# Worked rounds on an antibody against a GyrI-like domain

## The two sequences

The target is a bacterial GyrI-like small molecule binding domain-containing protein; the chain shown may be one domain of it.

Target sequence: MGCDVWSVLTSVKEALYEPIGMWMPKKLMPENTSLYVQGVELPMDYDKEIPEGYEIITLEPCTMMIFQGEPYDDDNFMSEISEIFNHIEQFNPEIYGYQWAPEVAPRFQLAPMGYRGYIEARPVTKC

The binder is an antibody Fv, a heavy-chain variable domain paired with a light-chain one. Residues are numbered sequentially along each chain as shown.

Starting binder: VH: EVQLVESGGGLVQPGGSLRLSCAASGFTVKDSLNHWVRQAPGKGLEWVASIWKLIQFYSYADSVKGRFTISADTSKNTAYLQMNSLRAEDTAVYYCARETKDDKGTLRIYWGQGTLVTVSS VL: DIQMTQSPSSLSASVGDRVTITCRASQSISKRFAWYQQKPGKAPKLLIYSSKKLQSGVPSRFSGSRSGTDFTLTISSLQPEDFATYYCQQVNFYPGIWLTFGQGTKVEIK

The predicted pose of the binder on its target:
């Protein structure tokens, strides 16, 4: 048990994107467990062995609404992330013909790096 | 005056459970990033877990993942650490720390006094 | 695997000496760095945040600097109350938010 999660996730050559944080719908998680997980997106035909302590979850196709804040100095990460998060919480997707669909797919967070801004995605469906 | 007070430490058998509390007082802001940091006797500081309730963020050290659960109750201004399946190597003083903005919008970090957890037969 | 390697692990100095403690991060990914002071039986006390910014109430004899992945805490003129253990600490933003501490440097009076 010597490897940390970050080392394992960044070593996956087949990953489609960087490691991400996810808040899973309750129906996809065992009872009495945290809904927050970290992982990488894999090709649908991935067939390599899975390290102990990790699982593959297949998600149905889903439309995601993506939010990105302005770039910020990492020294100010709490203030900057709080501001964009509050803006996302107040956002009404019905303006664009969508509605929030939190039971359909995870809420996604990319690493909160200041140079690119805070990036989060939330599932939606068409009204 | 701002203050963090840990409680819930004590002596417990291996495999047992404890719940630590970190009660905050004197803080006027709702948004905070709360940490648990432990220090084994004669050893350095080791980060354990963090919670940022506002954005529903949770993070754990690999050594405690799956055994410990961090939580917070903003109405009571209190953070918690539920420790299950305790092991001898979990023996430490557990500090809570809170990052938050002060009245001027400046980030501050505050520390509690620590609470001792001893895991021994 | 991100590690903070702190040196020296201990040092002896006299009141009035200039003291330098170094911390090296195994990877440079533009993270916040902090320095803490801890006295026996007490909680850590923040001295420096964001690599070089002095926390309110901390004497100006403390300063921090950065060169690449090397971070330095300097005490320009050591005082009797500065005998303590010092820790560097990094806030990591990849893949999420998590913390690492250096192993500590004990500063003793000689």
């Amino acid at each position: 048990m010597g490897c940390d999660v970050w080392s394992v996730l960044t070593s996956v050559k087949e990953a489609l994107y960087e490691p991400i944080g996810m808040w899973m719908p309750k129906k996809l998680m065992p009872e009495n467990t945290s809904l927050y997980v970290q992982g990488v997106e894999l090709p649908m035909d991935y067939d390599k062995e899975i390290p102990e302590g990790y699982e593959i979850i297949t998600l149905e196709p889903c439309t995601m609404m993506i939010f990105q804040g302005e770039p910020y100095d990492d020294d100010n990460f709490m203030s900057e992330i709080s501001e964009i998060f509050n803006h996302i919480e107040q956002f009404n997707p019905e303006i664009y013909g969508y509605q929030w669909a939190p039971e359909v797919a995870p809420r996604f967070q990319l690493a909160p790096m200041g140079y690119r801004g805070y990036i989060e995605a939330r599932p939606v469906t068409k009204c | 005056e701002v203050q963090l007070v840990e409680s819930g430490g004590g002596l417990v058998q291996p495999g047992g459970s404890l719940r630590l509390s970190c009660a905050a007082s004197g803080f006027t802001v709702k948004d905070s990033l709360n940490h648990w940091v432990r220090q084994a006797p004669g050893k350095g500081l080791e980060w354990v877990a963090s919670i940022w309730k506002l954005i529903q963020f949770y993070s754990y050290a690999d050594s405690v993942k799956g055994r410990f659960t961090i939580s917070a109750d903003t109405s009571k201004n209190t953070a918690y650490l539920q420790m299950n399946s305790l092991r001898a190597e979990d023996t430490a003083v557990y500090y809570c720390a809170r990052e938050t903005k002060d009245d001027k919008g400046t980030l501050r970090i505050y520390w509690g006094q620590g609470t001792l957890v001893t895991v021994s037969s | 695997d991100i590690q903070m390697t702190q040196s020296p692990s201990s040092l002896s100095a006299s009141v009035g000496d200039r003291v330098t403690i170094t911390c090296r991060a195994s990877q440079s990914i533009s993270k916040r760095f902090a320095w803490y002071q801890q006295k026996p039986g007490k909680a850590p006390k923040l001295l420096i945040y964001s690599s070089k910014k002095l926390q309110s109430g901390v004497p100006s004899r403390f300063s921090g600097s950065r060169s690449g992945t090397d971070f330095t805490l300097t005490i320009s003129s050591l005082q009797p109350e500065d005998f303590a253990t010092y820790y560097c600490q990094q806030v990591n933003f990849y893949p999420g938010i998590w913390l690492t501490f250096g192993q500590g440097t004990k500063v003793e009076i000689k």

## The site

All structures and all changes in binding described here are computed predictions, not laboratory measurements, and whether any design really binds is unknown.

In the starting model, the heavy chain covers a largely nonpolar stretch of target helix: W52 lies against target F77, M78 and I81, and L54 and I55 reach F85. Heavy-chain D31 hydrogen-bonds to target S82. The light chain covers a neighbouring region, where its Y94 meets target W6 and P19, its F93 meets F77 and P112, and its K53 forms a salt bridge with target D75.

Each round applies its mutations to the baseline, the best design so far. A variant becomes the new baseline only if it is predicted to bind better.

## CDR-H1, CDR-H2 and CDR-L1

Round 1. How would heavy-chain D to V at position 31, heavy-chain I to W at position 55 and light-chain Q to L at position 27, made together, change the binder's engagement with the target?

Result: They are predicted to weaken it greatly, so the baseline stays. Before the change, heavy-chain D31 hydrogen-bonds to target S82, I55 packs against I81 and F85 while its backbone hydrogen-bonds to R107, and light-chain Q27 rests on W6. The variant's model settles on no reliable placement, so its new contacts cannot be read. Valine cannot replace aspartate's hydrogen bond, which may contribute, but the three mutations cannot be separated.

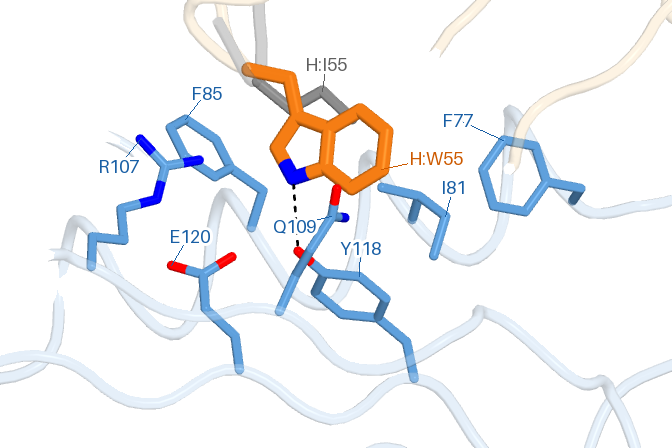
Heavy-chain I to W at position 55, with the old side chain in gray, the new one in orange and target residues, including F77, I81, F85 and R107, in blue. Throughout, dashed lines are the polar contacts of just the one model drawn; the discussion ignores those that don't recur across predictions.

Round 2. In short, what is the expected effect on binding of heavy-chain W to E at position 52, in CDR-H2?

Result: It is expected to diminish binding, and the baseline stays. Tryptophan covers target F77, M78 and I81; glutamate keeps only F77. Nearby, heavy-chain L33 also loses its contact with F77. Heavy-chain I55 and F57 pick up new contacts, but these do not appear to compensate. The likely reason is that a charged side chain suits this nonpolar patch poorly.

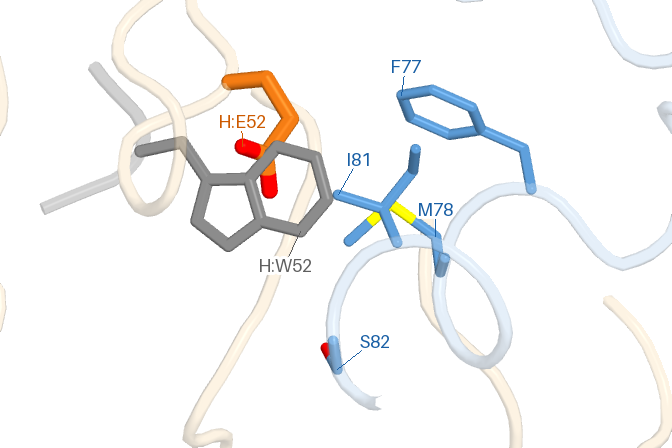
Heavy-chain W to E at position 52, with target F77, M78, I81 and S82.

Round 3. Light-chain K31 and R32 are neighbours in CDR-L1. Is the variant with K to S at position 31 and R to L at position 32 worse at binding than the baseline?

Result: No, it is predicted to be better, and both mutations carry forward. K31 has no steady target contact, and S31 only grazes target D74 and D75. R32 packs against D75 and F77; L32 keeps both and adds D74. Elsewhere, heavy-chain F57 gains Q109 and Y118, while heavy-chain L54 and I55 each lose a helix contact. Leucine's nonpolar side chain plausibly suits F77, though the pair was never split, so neither mutation earns the credit alone.

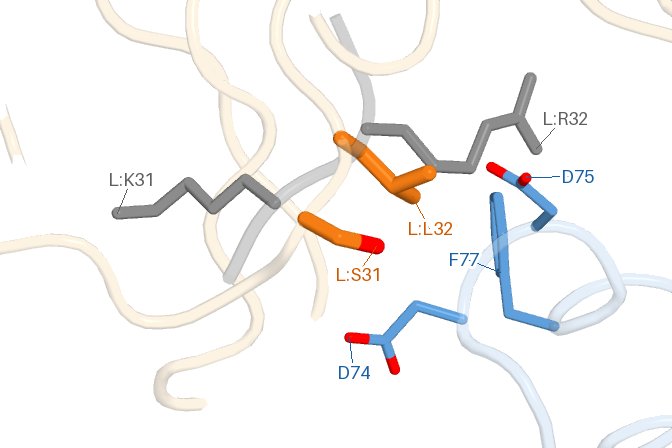
Light-chain K to S at position 31 and R to L at position 32, with target D74, D75 and F77.

## Around CDR-L3

Round 4. Does the variant with heavy-chain Y to L at position 58, light-chain S to N at position 50 and light-chain Y to E at position 94 gain or lose affinity compared with the baseline?

Result: It is predicted to lose a great deal of affinity, and the baseline stays. In the baseline, heavy-chain Y58 packs against target Y36 and its backbone hydrogen-bonds to Q38. Light-chain S50 hydrogen-bonds to D75, and light-chain Y94 lies against W6, E18 and A111. The variant yields no trustworthy pose. One plausible factor is that E94 brings a negative charge to a spot beside target E18, but the three mutations are not isolated.

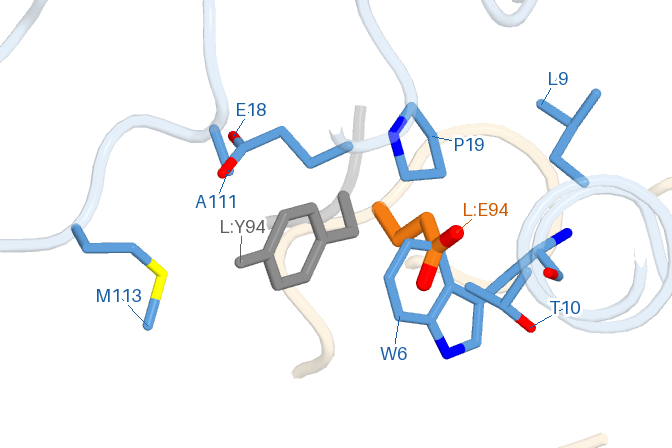
Light-chain Y to E at position 94, with the variant laid onto the earlier design's pose, near target W6, E18, P19 and A111.

Round 5. How would heavy-chain E to G at position 99, light-chain S to R at position 31 and light-chain P to Q at position 95 change engagement with the target?

Result: Together they are predicted to weaken it, so the baseline stays. Position 99 touches target M78 only lightly before and after. R31 finds no steady contact, despite the acidic residues D74 and D75 nearby. P95 packs against P19, I20, G21 and Q38, whereas Q95 packs on W6 and hydrogen-bonds to Q38 through its backbone. The hydrogen bond from heavy-chain D31 to S82 also disappears. Swapping nonpolar proline for polar glutamine may hurt, but the blame cannot be assigned.

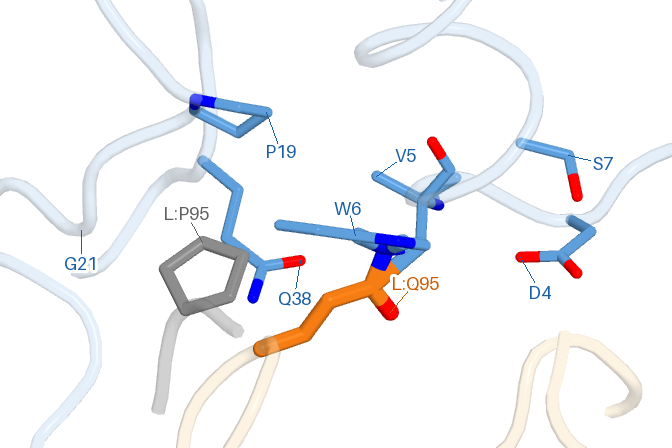
Light-chain P to Q at position 95, with target W6, P19, G21 and Q38 among the residues drawn.

Round 6. For a brief answer, what is the expected effect on binding of light-chain W to M at position 98?

Result: It is expected to have essentially no effect, and the baseline keeps its tryptophan. W98 packs against target D4 and W6, while M98 holds no steady contact. Neighbouring Y94 and P95 also lose a contact each. The contacts alone would suggest a loss, so they do not explain this result.

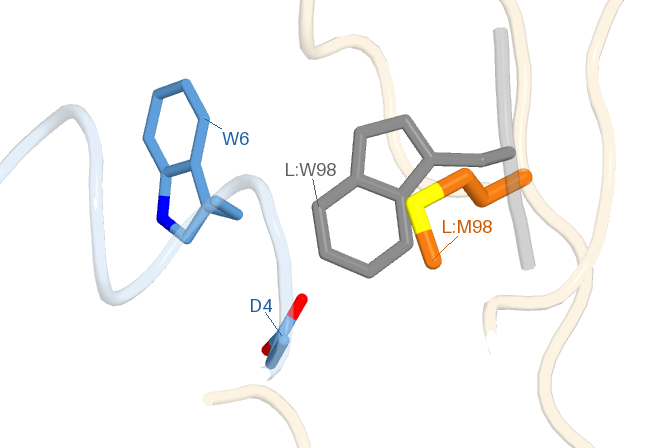
Light-chain W to M at position 98, with target D4 and W6.

Round 7. Is the variant with light-chain Y to F at position 94 worse at binding than the baseline?

Result: No, it is predicted to be better, and F94 carries forward. The mutation removes only a hydroxyl group. Y94 lies against target W6, E18 and A111; F94 keeps W6, leaves the other two, and packs against V5, L9, P19 and Q38. The purely nonpolar ring probably suits this mostly nonpolar pocket better. Here a single mutation accounts for the whole gain.

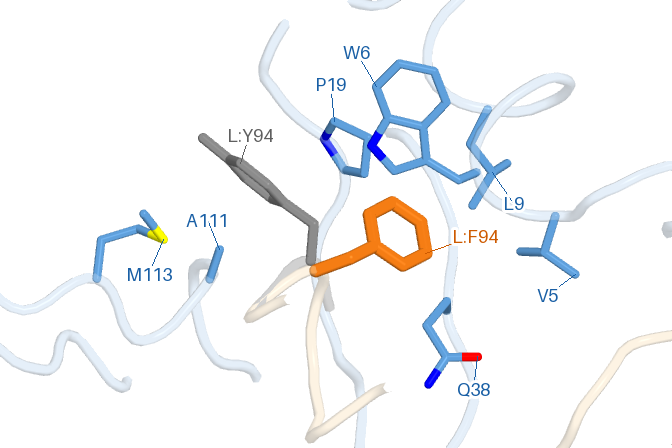
Light-chain Y to F at position 94, with target V5, W6, L9 and P19 among the residues drawn.

Round 8. Position 93 sits right beside it. Does light-chain F to Y at position 93 gain or lose affinity compared with the baseline?

Result: It is predicted to lose affinity heavily, and the baseline stays. F93 packs against target D74, F77, P112 and M113. Y93 gains a hydrogen bond to D74 but keeps packing only on P112. Farther away, heavy-chain D62 and K65 lose hydrogen bonds to V5 and Q38. The added hydroxyl probably costs more in this largely nonpolar setting than its hydrogen bond returns.

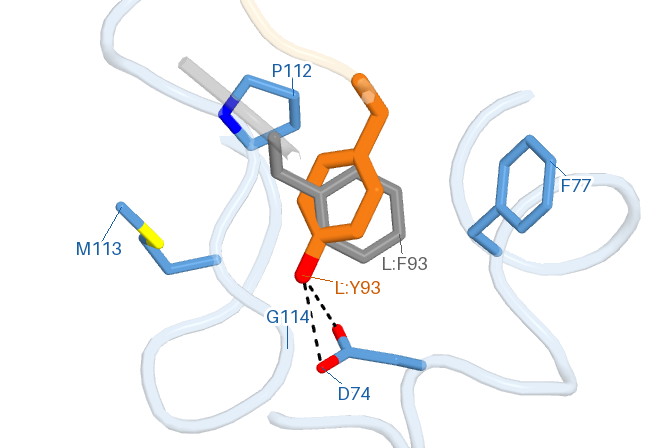
Light-chain F to Y at position 93, with target D74, F77, P112 and M113 among the residues drawn.

## CDR-H1 and CDR-H3 beside CDR-L3

Round 9. How would heavy-chain S to R at position 32, in CDR-H1, change the binder's engagement with the target?

Result: It is predicted to weaken engagement greatly, and the baseline stays. S32 makes only slight contact with target M78. With R32, the model offers no dependable pose to inspect. A plausible reason is that arginine is much larger than serine and brings a charge close to a nonpolar methionine.

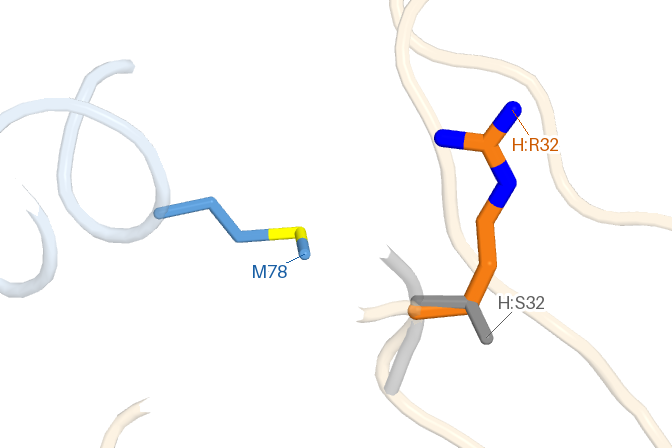
Heavy-chain S to R at position 32, with the variant laid onto the earlier design's pose, near target M78.

Round 10. Briefly, what is the expected effect on binding of heavy-chain E to L at position 99 with light-chain F to Y at position 93 and light-chain W to Y at position 98?

Result: The trio is expected to diminish binding strongly, so the baseline stays. L99 packs more fully on target F77 and M78, and Y93 hydrogen-bonds to D74 and to the backbone of P112. Yet Y98 loses W98's contact with V5, and heavy-chain Q56 loses its hydrogen bond to R107. The tyrosine at position 93 is a likely contributor, given its predicted cost alone in round 8, but this round does not isolate it.

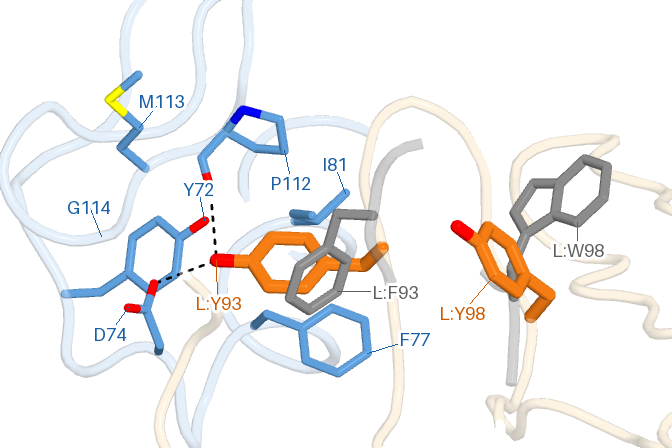
Light-chain F to Y at position 93 and W to Y at position 98, with the old binder laid onto the new pose, near target D74, F77, I81 and P112.

## CDR-H2 and CDR-L3

Round 11. Is the variant with heavy-chain Q to D at position 56, light-chain V to L at position 91 and light-chain N to Y at position 92 worse at binding than the baseline?

Result: No, it is predicted to be better, and all three mutations carry forward. D56 keeps its backbone hydrogen bond to target W23 and its packing there, but loses the hydrogen bond to R107. L91 makes slight contact with F77 where V91 had none, and position 92 grazes W6 before and after. These modest shifts do not clearly explain the gain, and no single mutation can claim it.

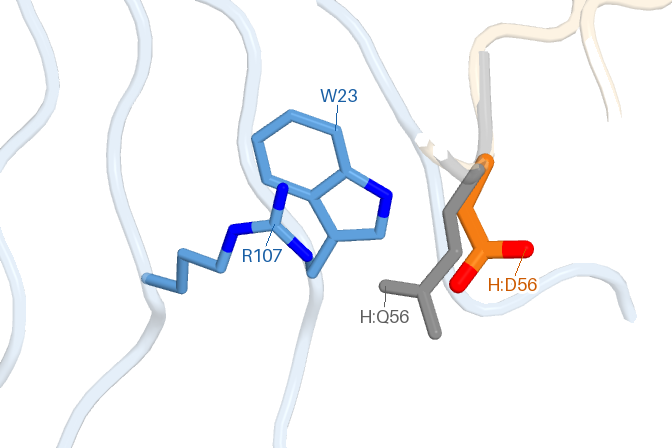
Heavy-chain Q to D at position 56, with target W23 and R107.

## CDR-H3 and CDR-L3

Round 12. Does the variant with heavy-chain K to Q at position 101 and light-chain F to Y at position 93 gain or lose affinity compared with the baseline?

Result: It is predicted to lose affinity heavily, and the baseline stays. K101 only skims target D75 and N76, whereas Q101 hydrogen-bonds to the backbone of D75 and S79 and packs on M78. Y93 hydrogen-bonds to D74 while still packing on F77 and P112. Heavy-chain F57, Y58 and D62 each lose a contact. Y93 again puts a polar group in a mostly nonpolar setting, a probable but unseparated part of the loss.

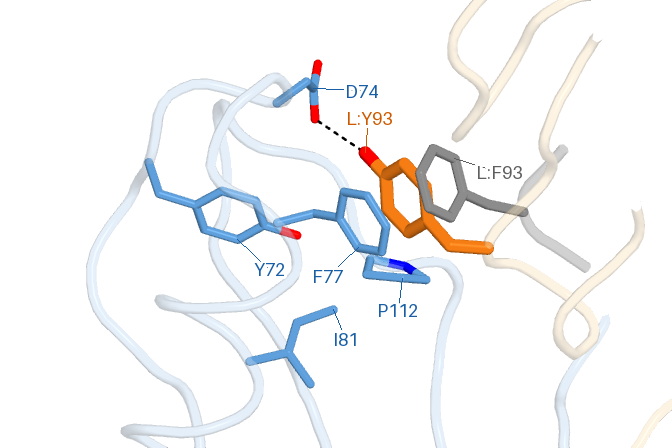
Light-chain F to Y at position 93, with the old binder laid onto the new pose, near target D74, F77, I81 and P112.

Round 13. How would light-chain P to L at position 95 change engagement with the target?

Result: It is predicted to weaken engagement, and the baseline stays. Both side chains pack against target P19, I20 and G21. Leucine trades A111 for Q38 and adds a backbone hydrogen bond to Q38, but neighbouring F94 loses L9 and W98 loses Q38. Since both residues are nonpolar, polarity is not the issue; leucine's different size may disturb its neighbours.

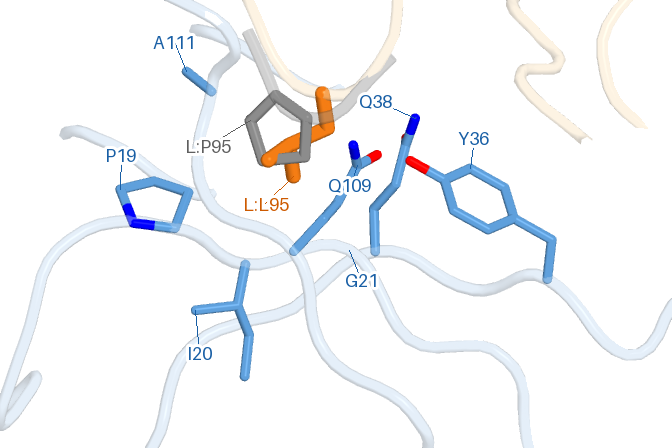
Light-chain P to L at position 95, with target P19, I20, G21, Q38 and A111 among the residues drawn.

Round 14. In a word or two, what is the expected effect on binding of light-chain F to Y at position 93, P to L at position 95 and W to Y at position 98 together?

Result: They are expected to diminish binding, and the baseline stays. Y93 hydrogen-bonds to target Y72 and D74 and reaches I81, and L95 spreads onto W6, Q38 and Q109. Y98, however, only brushes Q38 and loses V5, while heavy-chain F57 loses Y118. Broader local contact does not bring a better prediction here. The mutations at 93 and 95 each look unfavourable alone, which fits the loss without dividing it.

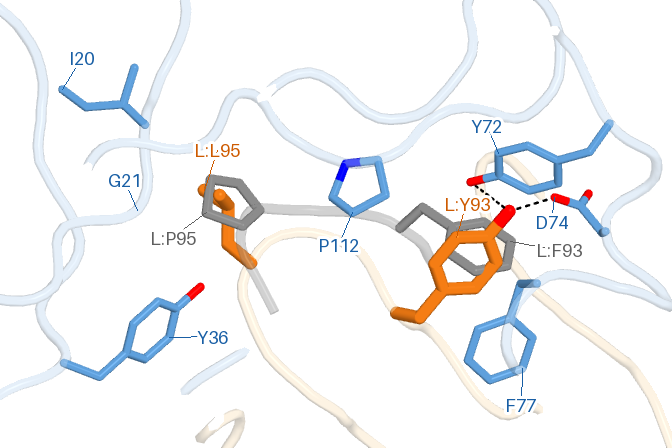
Light-chain P to L at position 95 and F to Y at position 93, with target I20, G21, D74, F77 and P112 among the residues drawn.

Round 15. Is the variant with heavy-chain T to V at position 100 and light-chain P to L at position 95 worse at binding than the baseline?

Result: Yes, it is predicted to be worse, and the baseline stays. T100 barely meets target M78, and V100 has no steady contact. L95 again gains its backbone hydrogen bond to Q38 and loses A111, while light-chain G96 loses a backbone hydrogen bond to Y36. The leucine, unfavourable alone in round 13, may account for much of this; the valine's share is unknown.

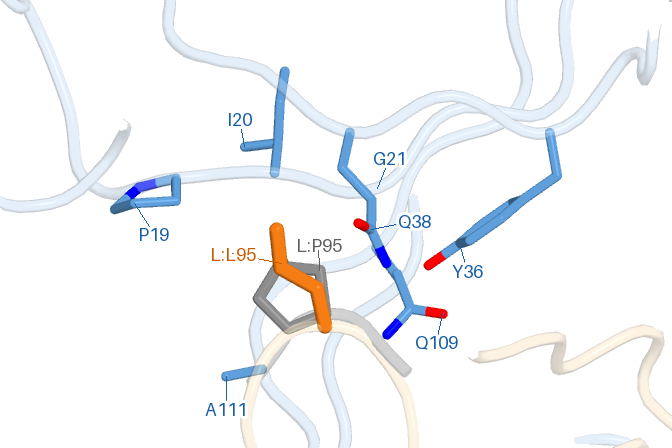
Light-chain P to L at position 95, with target P19, I20, Y36, Q38 and A111 among the residues drawn.

Round 16. Does heavy-chain E to L at position 99, made alone, gain or lose affinity compared with the baseline?

Result: Neither; affinity is predicted to be about the same, and the baseline keeps E99. Glutamate touches target M78 only lightly, while leucine packs on both F77 and M78. The added nonpolar contact brings no predicted benefit, and the contacts do not show why.

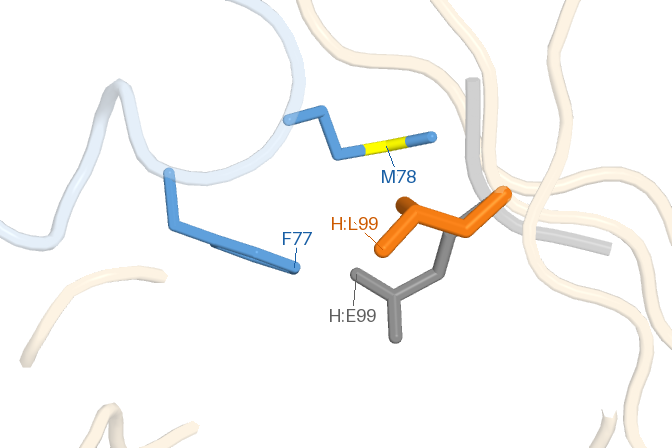
Heavy-chain E to L at position 99, with target F77 and M78.

## The final complex

The overall best is the design from round 11, predicted to bind far better than the start. It carries light-chain S31, L32, L91, Y92 and F94, and heavy-chain D56.

Final binder: VH: EVQLVESGGGLVQPGGSLRLSCAASGFTVKDSLNHWVRQAPGKGLEWVASIWKLIDFYSYADSVKGRFTISADTSKNTAYLQMNSLRAEDTAVYYCARETKDDKGTLRIYWGQGTLVTVSS VL: DIQMTQSPSSLSASVGDRVTITCRASQSISSLFAWYQQKPGKAPKLLIYSSKKLQSGVPSRFSGSRSGTDFTLTISSLQPEDFATYYCQQLYFFPGIWLTFGQGTKVEIK

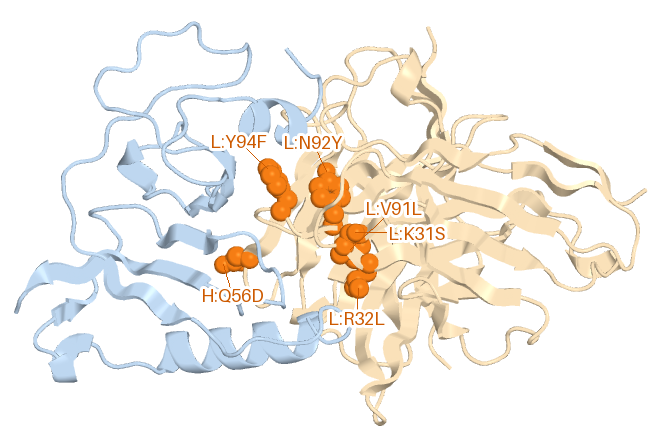
The whole final complex, with the target in pale blue, the binder in pale orange and the side chains that differ from the start as orange spheres.

## What this target wants from a binder

The predictions favor nonpolar, mostly aromatic side chains at the centre of the interface. Heavy-chain position 52 wants tryptophan over target F77, M78 and I81, and glutamate there is costly. Light-chain position 94 wants phenylalanine among V5, W6, L9 and P19, where it outdoes tyrosine. Position 93 also wants phenylalanine: tyrosine is strongly unfavourable alone and appears only in losing combinations, even though it gains a hydrogen bond to D74.

Light-chain position 95 favors proline. Leucine is worse alone, and glutamine appears only in a losing combination. At position 32, leucine beside F77 looks favourable, but it was tested only together with S31. The gain from D56, L91 and Y92 is likewise shared.

Some positions are more forgiving. Heavy-chain position 99 accepts glutamate or leucine, and light-chain position 98 accepts tryptophan or methionine. Heavy-chain position 32 favors small serine over arginine. The polar contacts at the edge, from heavy-chain D31 to S82 and from light-chain S50 and K53 to D75, persist in the final model and seem worth keeping, although no round tests any of them alone.

What to avoid, then, is charge in the nonpolar patch, bulk at heavy-chain position 32, and the assumption that an extra hydrogen bond or wider contact must improve binding.